Biochemist: The target is the S4 RNA-binding domain of small ribosomal subunit protein uS4c from Euglena gracilis: MRLDNIVHRIGFAPTIMAAKQLINHGHICVDDKVINIPSFICQPKSIIKPKKSTVSENVIQKNIESKEL

The starting binder is a nanobody, numbered sequentially rather than by an antibody scheme: EVQLVESGGGLVQPGGSLRLSCAASGFDFSKALMSWVRQAPGKGLEWVATISSSGNEIDYVDSVKGRFTISRDNAKKSLYLQMNSLRAEDTAVYYCAAFPPPSPHDGGIIYYRGQGTLVTVSS

Modelled complex:
Amino acid sequence: MRLDNIVHRIGFAPTIMAAKQLINHGHICVDDKVINIPSFICQPKSIIKPKKSTVSENVIQKNIESKEL
Amino acid sequence: EVQLVESGGGLVQPGGSLRLSCAASGFDFSKALMSWVRQAPGKGLEWVATISSSGNEIDYVDSVKGRFTISRDNAKKSLYLQMNSLRAEDTAVYYCAAFPPPSPHDGGIIYYRGQGTLVTVSS
């Protein structure tokens, strides 16, 4: 499954375009590595999380709180 | 151990209906966002539908709106896809995908996917 789709559908970003921007700017980690390619294919059991920075975590947490999960 | 087991696929004529089920275990289903994704022969994975943990937010890809209905039963830890008015382009392996909420210790989301069930829509 493409990383940009996952980021959008789990609520880290409000749109697919915003998801691509978050990824392009290095705000998303897959399996503890920053992945900046929106078309990256995530395998099952991959762990997707914000990069450990105050700005990245706050923006993504706000997006999660604005969507029911 | 996380398990997602899809069932209900098969051969159906155009215009027909199928109901897919996904039995989930090994994680807190009631807290997980759930999706259906599909892979047509020789194609990449396509997102089909997503349902929030409570069932209150539902979304579909435009090509299936009005024909497919996603639902869940949190007491039975099951996800469903009712497929009506099936077309040849709906032929695919259908996968159940689960996205459990961030861990209190890690904040990460784990992507899980089942093995899939084949839907063939053909005359």

How does it sit on the target?

Structural biologist: Every structure and outcome here is computed, and none is measured. The binder's CDR3 runs along a target strand, with backbone hydrogen bonds from I109 to target I48 and from Y111 to target K45 and S46. Binder F99, I109 and Y111 together cover a hydrophobic patch of target M1, I6, I10 and F12. In CDR2, D59 forms a salt bridge with target R9, while S53 and S54 hydrogen-bond to the target's C-terminal end. Framework residues rest against target M1, R9 and P44.

Biochemist: Taking that as the incumbent, our best design so far, what do S54P and F99W do?

Structural biologist: The variant is far less likely to bind, by the model. In the incumbent, S54 hydrogen-bonds to target E68, and F99 fits against target M1, I6 and I10. The variant has no reliable pose, so I can only infer causes: proline removes the hydroxyl and restricts the backbone, while tryptophan may be too large for the patch. Either mutation could be responsible.

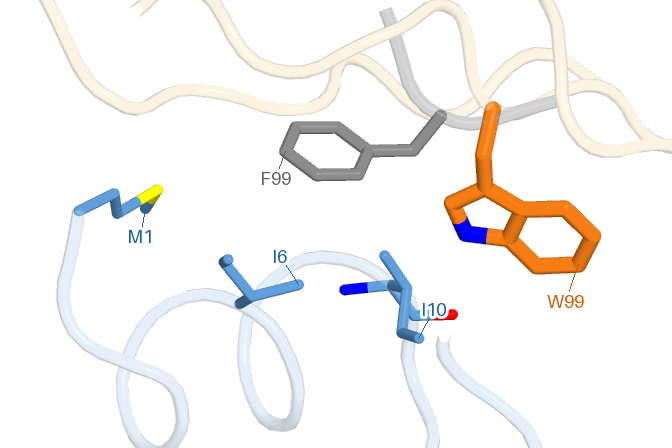
F99W beside target M1, I6 and I10, with the old side chain gray, the new one orange and target residues blue. The close-ups each come from a single predicted structure, whose polar contacts are dashed; the description keeps to bonds found in a majority of the models.

Biochemist: What about D59Y in CDR2 with Y112Q in CDR3?

Structural biologist: The predicted effect is negative, so the incumbent stays. Tyrosine cannot keep D59's salt bridge to target R9, and glutamine removes the ring lying against target K45. The model cannot place this variant with confidence, and the paired mutations leave open which change matters.

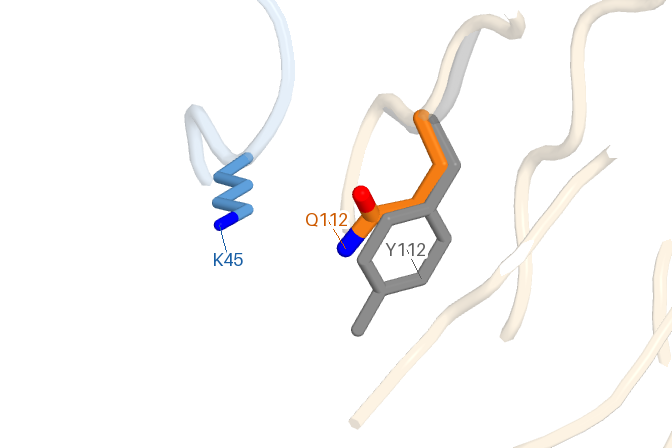
Y112Q beside target K45.

Biochemist: And G108S alone, in CDR3?

Structural biologist: The predicted effect is neutral, and the mutation is not kept. Glycine only grazes target I47, I48 and K49, whereas serine settles against K49. There seems to be room for a small side chain, but that contact brings no evident gain here.

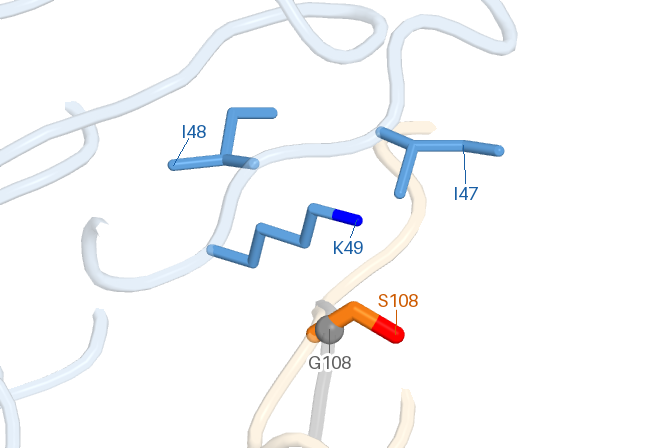
G108S beside target I47, I48 and K49.

Biochemist: How does G108T fare with S52G in CDR2?

Structural biologist: That pair has a strongly negative predicted effect. Originally S52 just brushes target E68 and G108 skims the strand, and the variant yields no dependable pose. Threonine may crowd a spot that accommodates serine, or glycine may loosen CDR2, but both are guesses.

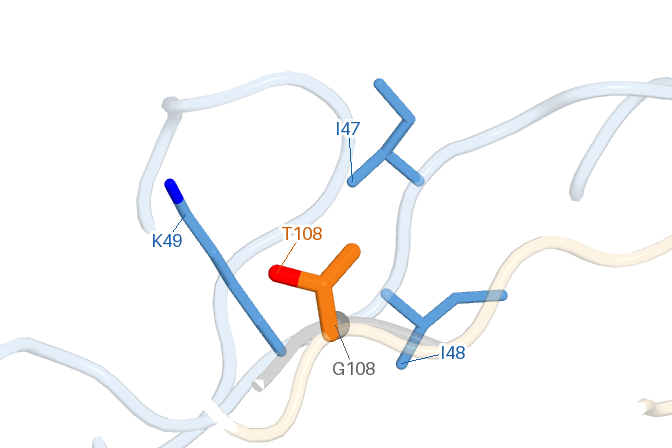
G108T beside target I47, I48 and K49.

Biochemist: What happens with T50Y in CDR2 and G107N in CDR3?

Structural biologist: By the model, this variant is more likely to bind, and it becomes the incumbent. T50 hardly reaches target R9, but tyrosine lies against it, as aromatic rings often do with arginine. N107 turns a glancing contact with target P50 into packing. Elsewhere, binder E57 gains a salt bridge to target K67, and I109 and I110 pack against target I48 and I47, respectively. In exchange, I109 leaves target F12 and Y111 leaves target I6. Neither mutation can take the credit alone.

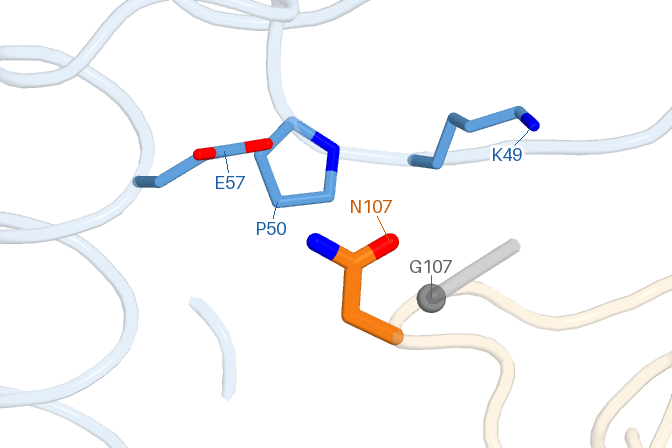
G107N beside K49, P50 and E57 of the target.

Biochemist: On that background, what does P102I do in CDR3?

Structural biologist: Its predicted effect is positive, and it is carried forward. Proline scarcely meets target I47, while isoleucine packs against it, a natural match of hydrophobic side chains. Binder N107 also gains contacts with target F12 and I64 and a hydrogen bond to target Q61. The benefit may therefore come from both direct packing and a resettling of the loop.

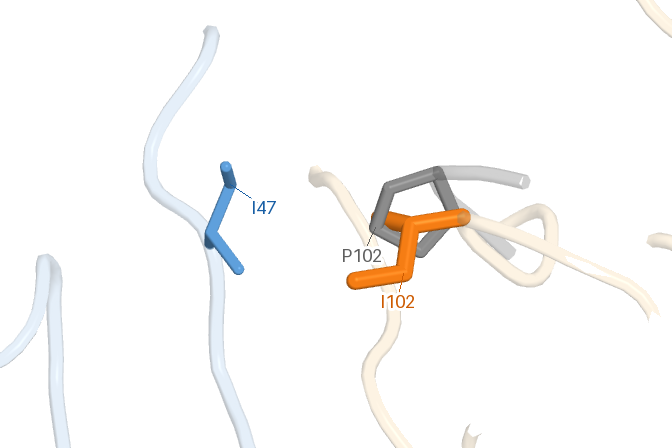
P102I beside target I47.

Biochemist: And N56Q in CDR2?

Structural biologist: The model finds it about as likely to bind, so N56 stays. Neither amide makes a lasting contact with the target, which probably explains why the extra length matters so little.

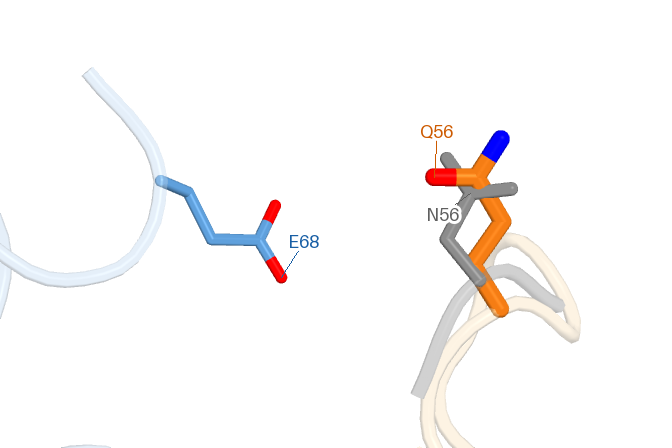
N56Q with target E68.

Biochemist: What about K31W in CDR1?

Structural biologist: Binding becomes far less likely, by the model. K31 has no persistent target contact, and the variant has no trustworthy pose, so the contacts do not explain this. Trading a charge for a large aromatic ring might disturb the binder's own loops.

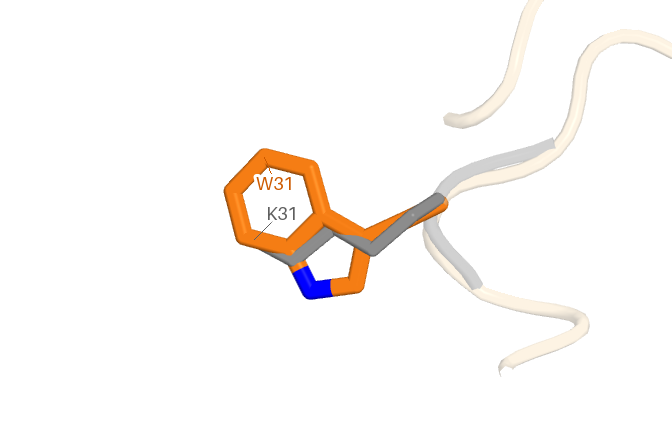
K31W laid onto the earlier design's pose, with no target residue near enough to draw.

Biochemist: Suppose it is K31M, together with A97W at the base of CDR3?

Structural biologist: The predicted effect is strongly negative. Neither original residue holds the target, and the variant cannot be placed reliably, so again the contacts offer no explanation. Tryptophan might not fit where alanine sits, although losing K31 could also account for it.

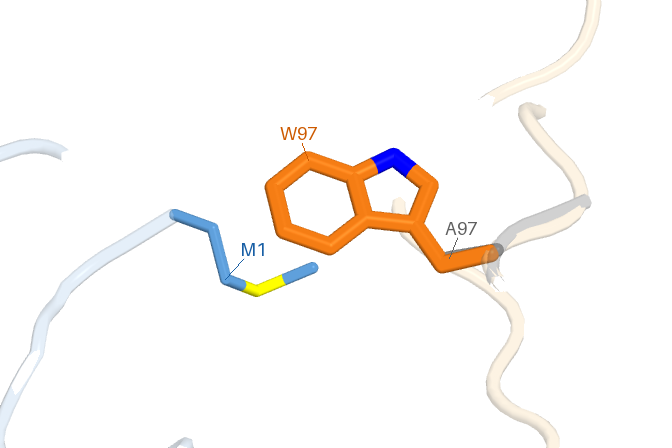
A97W laid onto the earlier design's pose, with target M1.

Biochemist: How does E57H in CDR2 compare with the incumbent?

Structural biologist: The prediction is essentially unchanged, and it is not adopted. Binder E57 rests against target K67 in the incumbent, while histidine only brushes K67 and E68. That contact appears to contribute little.

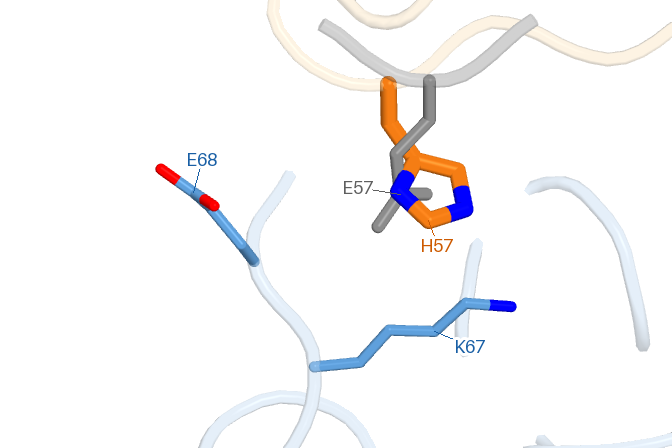
Binder mutation E57H beside target K67 and E68.

Biochemist: What do K31N and G108N do together?

Structural biologist: They make the design much less likely to bind, by the model. G108 lightly touches target I48 and K49, K31 has no regular partner, and no convincing pose emerges for the variant. Asparagine may be too large beside the strand. Then again, every variant replacing K31 has fared badly, so the cause is unresolved.

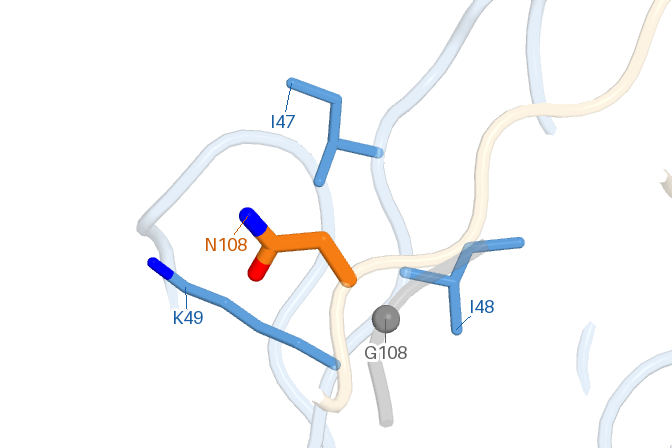
G108N beside target I47, I48 and K49.

Biochemist: And P100E with G108S, both in CDR3?

Structural biologist: Here the predicted effect is positive, and both join the incumbent. Position 100 makes no stable target contact as proline or glutamate. S108 packs against target K49, which glycine only grazes, and binder D106 gains a salt bridge to that lysine. Packing is lost between I109 and target I48, and between Y112 and target K45. Since G108S alone is neutral in the starting design, the gain could reflect P100E, the changed background or their combination.

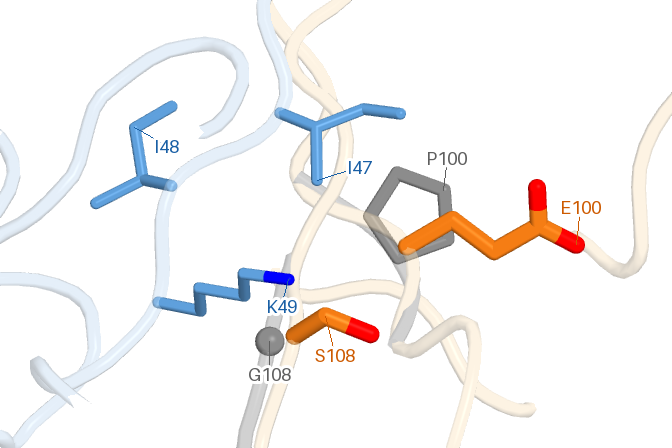
G108S and P100E with target I47, I48 and K49.

Biochemist: What comes of the reversion I102P combined with D106E?

Structural biologist: The model rates it far less likely to bind. Proline gives up the packing on target I47, and binder I110 loses hold of that residue too. Glutamate keeps the charge of D106 but not its salt bridge to target K49. The result fits the earlier benefit of I102, though I cannot divide the loss between the mutations.

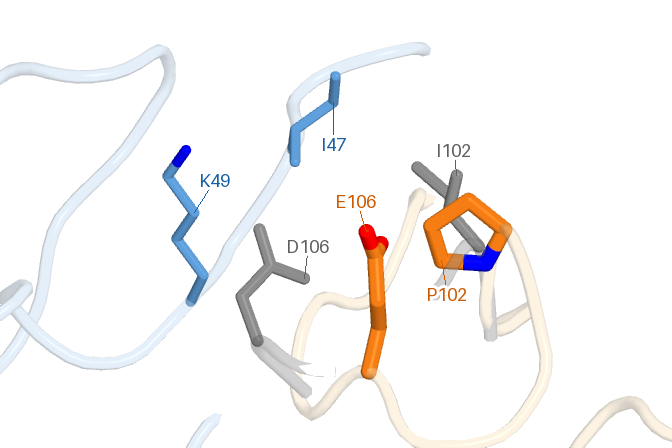
D106E and I102P with target I47 and K49.

Biochemist: What about D59F with Y112F?

Structural biologist: The predicted effect is about nil, and the incumbent stands. F59 replaces the salt bridge to target R9 with packing, plausibly a ring against the arginine's positive charge. F112 meets target K45, which Y112 no longer steadily touches, and binder I109 regains target F12. These exchanges seem to balance.

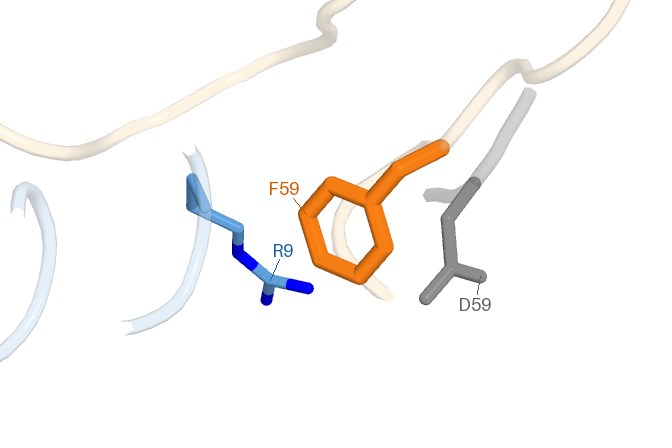
D59F beside target R9.

Biochemist: And the reversions Y50T and N107G?

Structural biologist: By the model, binding is about as likely as before, so the incumbent keeps Y50 and N107. T50 only skims target R9. G107 loses the packing on target F12, P50 and I64 and the hydrogen bond to Q61, and binder S108 comes off target K49. Meanwhile, I109 recovers target F12. A pair that helps in the starting design thus looks dispensable here, perhaps because the later CDR3 mutations now support the pose.

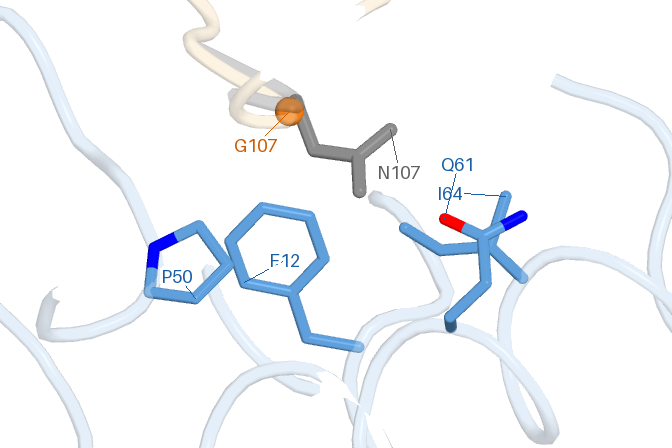
N107G with target F12, P50, Q61 and I64.

Biochemist: What does D59F do by itself?

Structural biologist: It leaves the prediction about level and is not kept. Phenylalanine again lies against target R9, and I109 again reaches target F12. The salt bridge appears replaceable, at least in this background, so its loss alone is a doubtful explanation for the earlier result with D59Y and Y112Q.

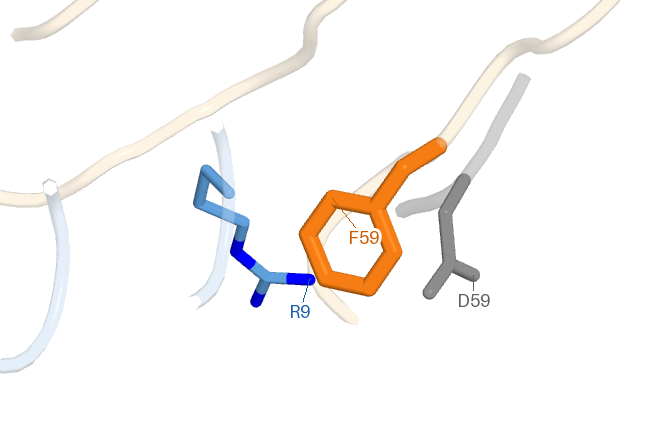
D59F as a single mutation, beside target R9.

Biochemist: How about I109L and I110T in CDR3?

Structural biologist: This variant is less likely to bind, by the model. L109 retains the contact with target I10 and the backbone hydrogen bond to I48, and adds target F12. T110 keeps target K45 but loses I47, and the salt bridge from D106 to target K49 disappears. I suspect the smaller, more polar threonine covers the strand less well, but neither mutation is tested alone.

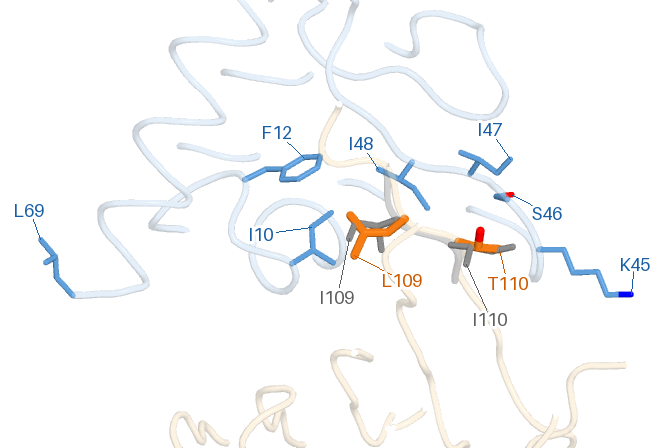
I109L and I110T with target I10, F12, K45, S46, I47, I48 and L69.

Biochemist: Which design is best overall?

Structural biologist: The one carrying T50Y, P100E, P102I, G107N and G108S. By the model, it is far more likely to bind than the start, and its interface is predicted with confidence. Its sequence is: EVQLVESGGGLVQPGGSLRLSCAASGFDFSKALMSWVRQAPGKGLEWVAYISSSGNEIDYVDSVKGRFTISRDNAKKSLYLQMNSLRAEDTAVYYCAAFEPISPHDNSIIYYRGQGTLVTVSS

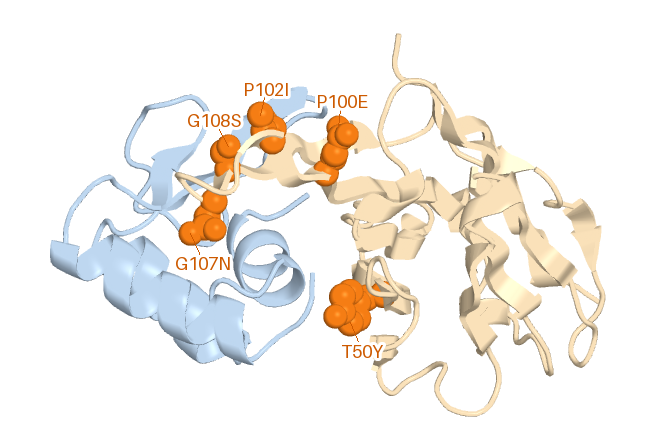
The final complex, with the target pale blue, the binder pale orange and side chains that differ from the start as orange spheres.

Biochemist: So what does this target want from a binder?

Structural biologist: The predictions favor a CDR3 that pairs with the target strand through the backbone of positions 109 and 111, while hydrophobic F99, I109 and Y111 cover target M1, I6 and I10. They favor aliphatic side chains at 102 and 110 against target I47, with I102 the only gain traced to a single mutation. Aspartate at 106 and serine at 108 suit target K49, though their separate worth is uncertain. In CDR2, S53 and S54 supply hydrogen bonds to the target's tail, and either aspartate or phenylalanine at 59 can partner target R9. Binder positions 56 and 57 tolerate the mutations tried, and Y50 and N107 look optional in the final background.

The predictions argue against uncovering target I47 and against replacing binder K31, despite its lack of contacts. With less certainty, because these mutations come in pairs, they also disfavor tryptophan at 97 or 99, proline at 54, glycine at 52, threonine or asparagine at 108, glutamate at 106, and D59Y combined with Y112Q.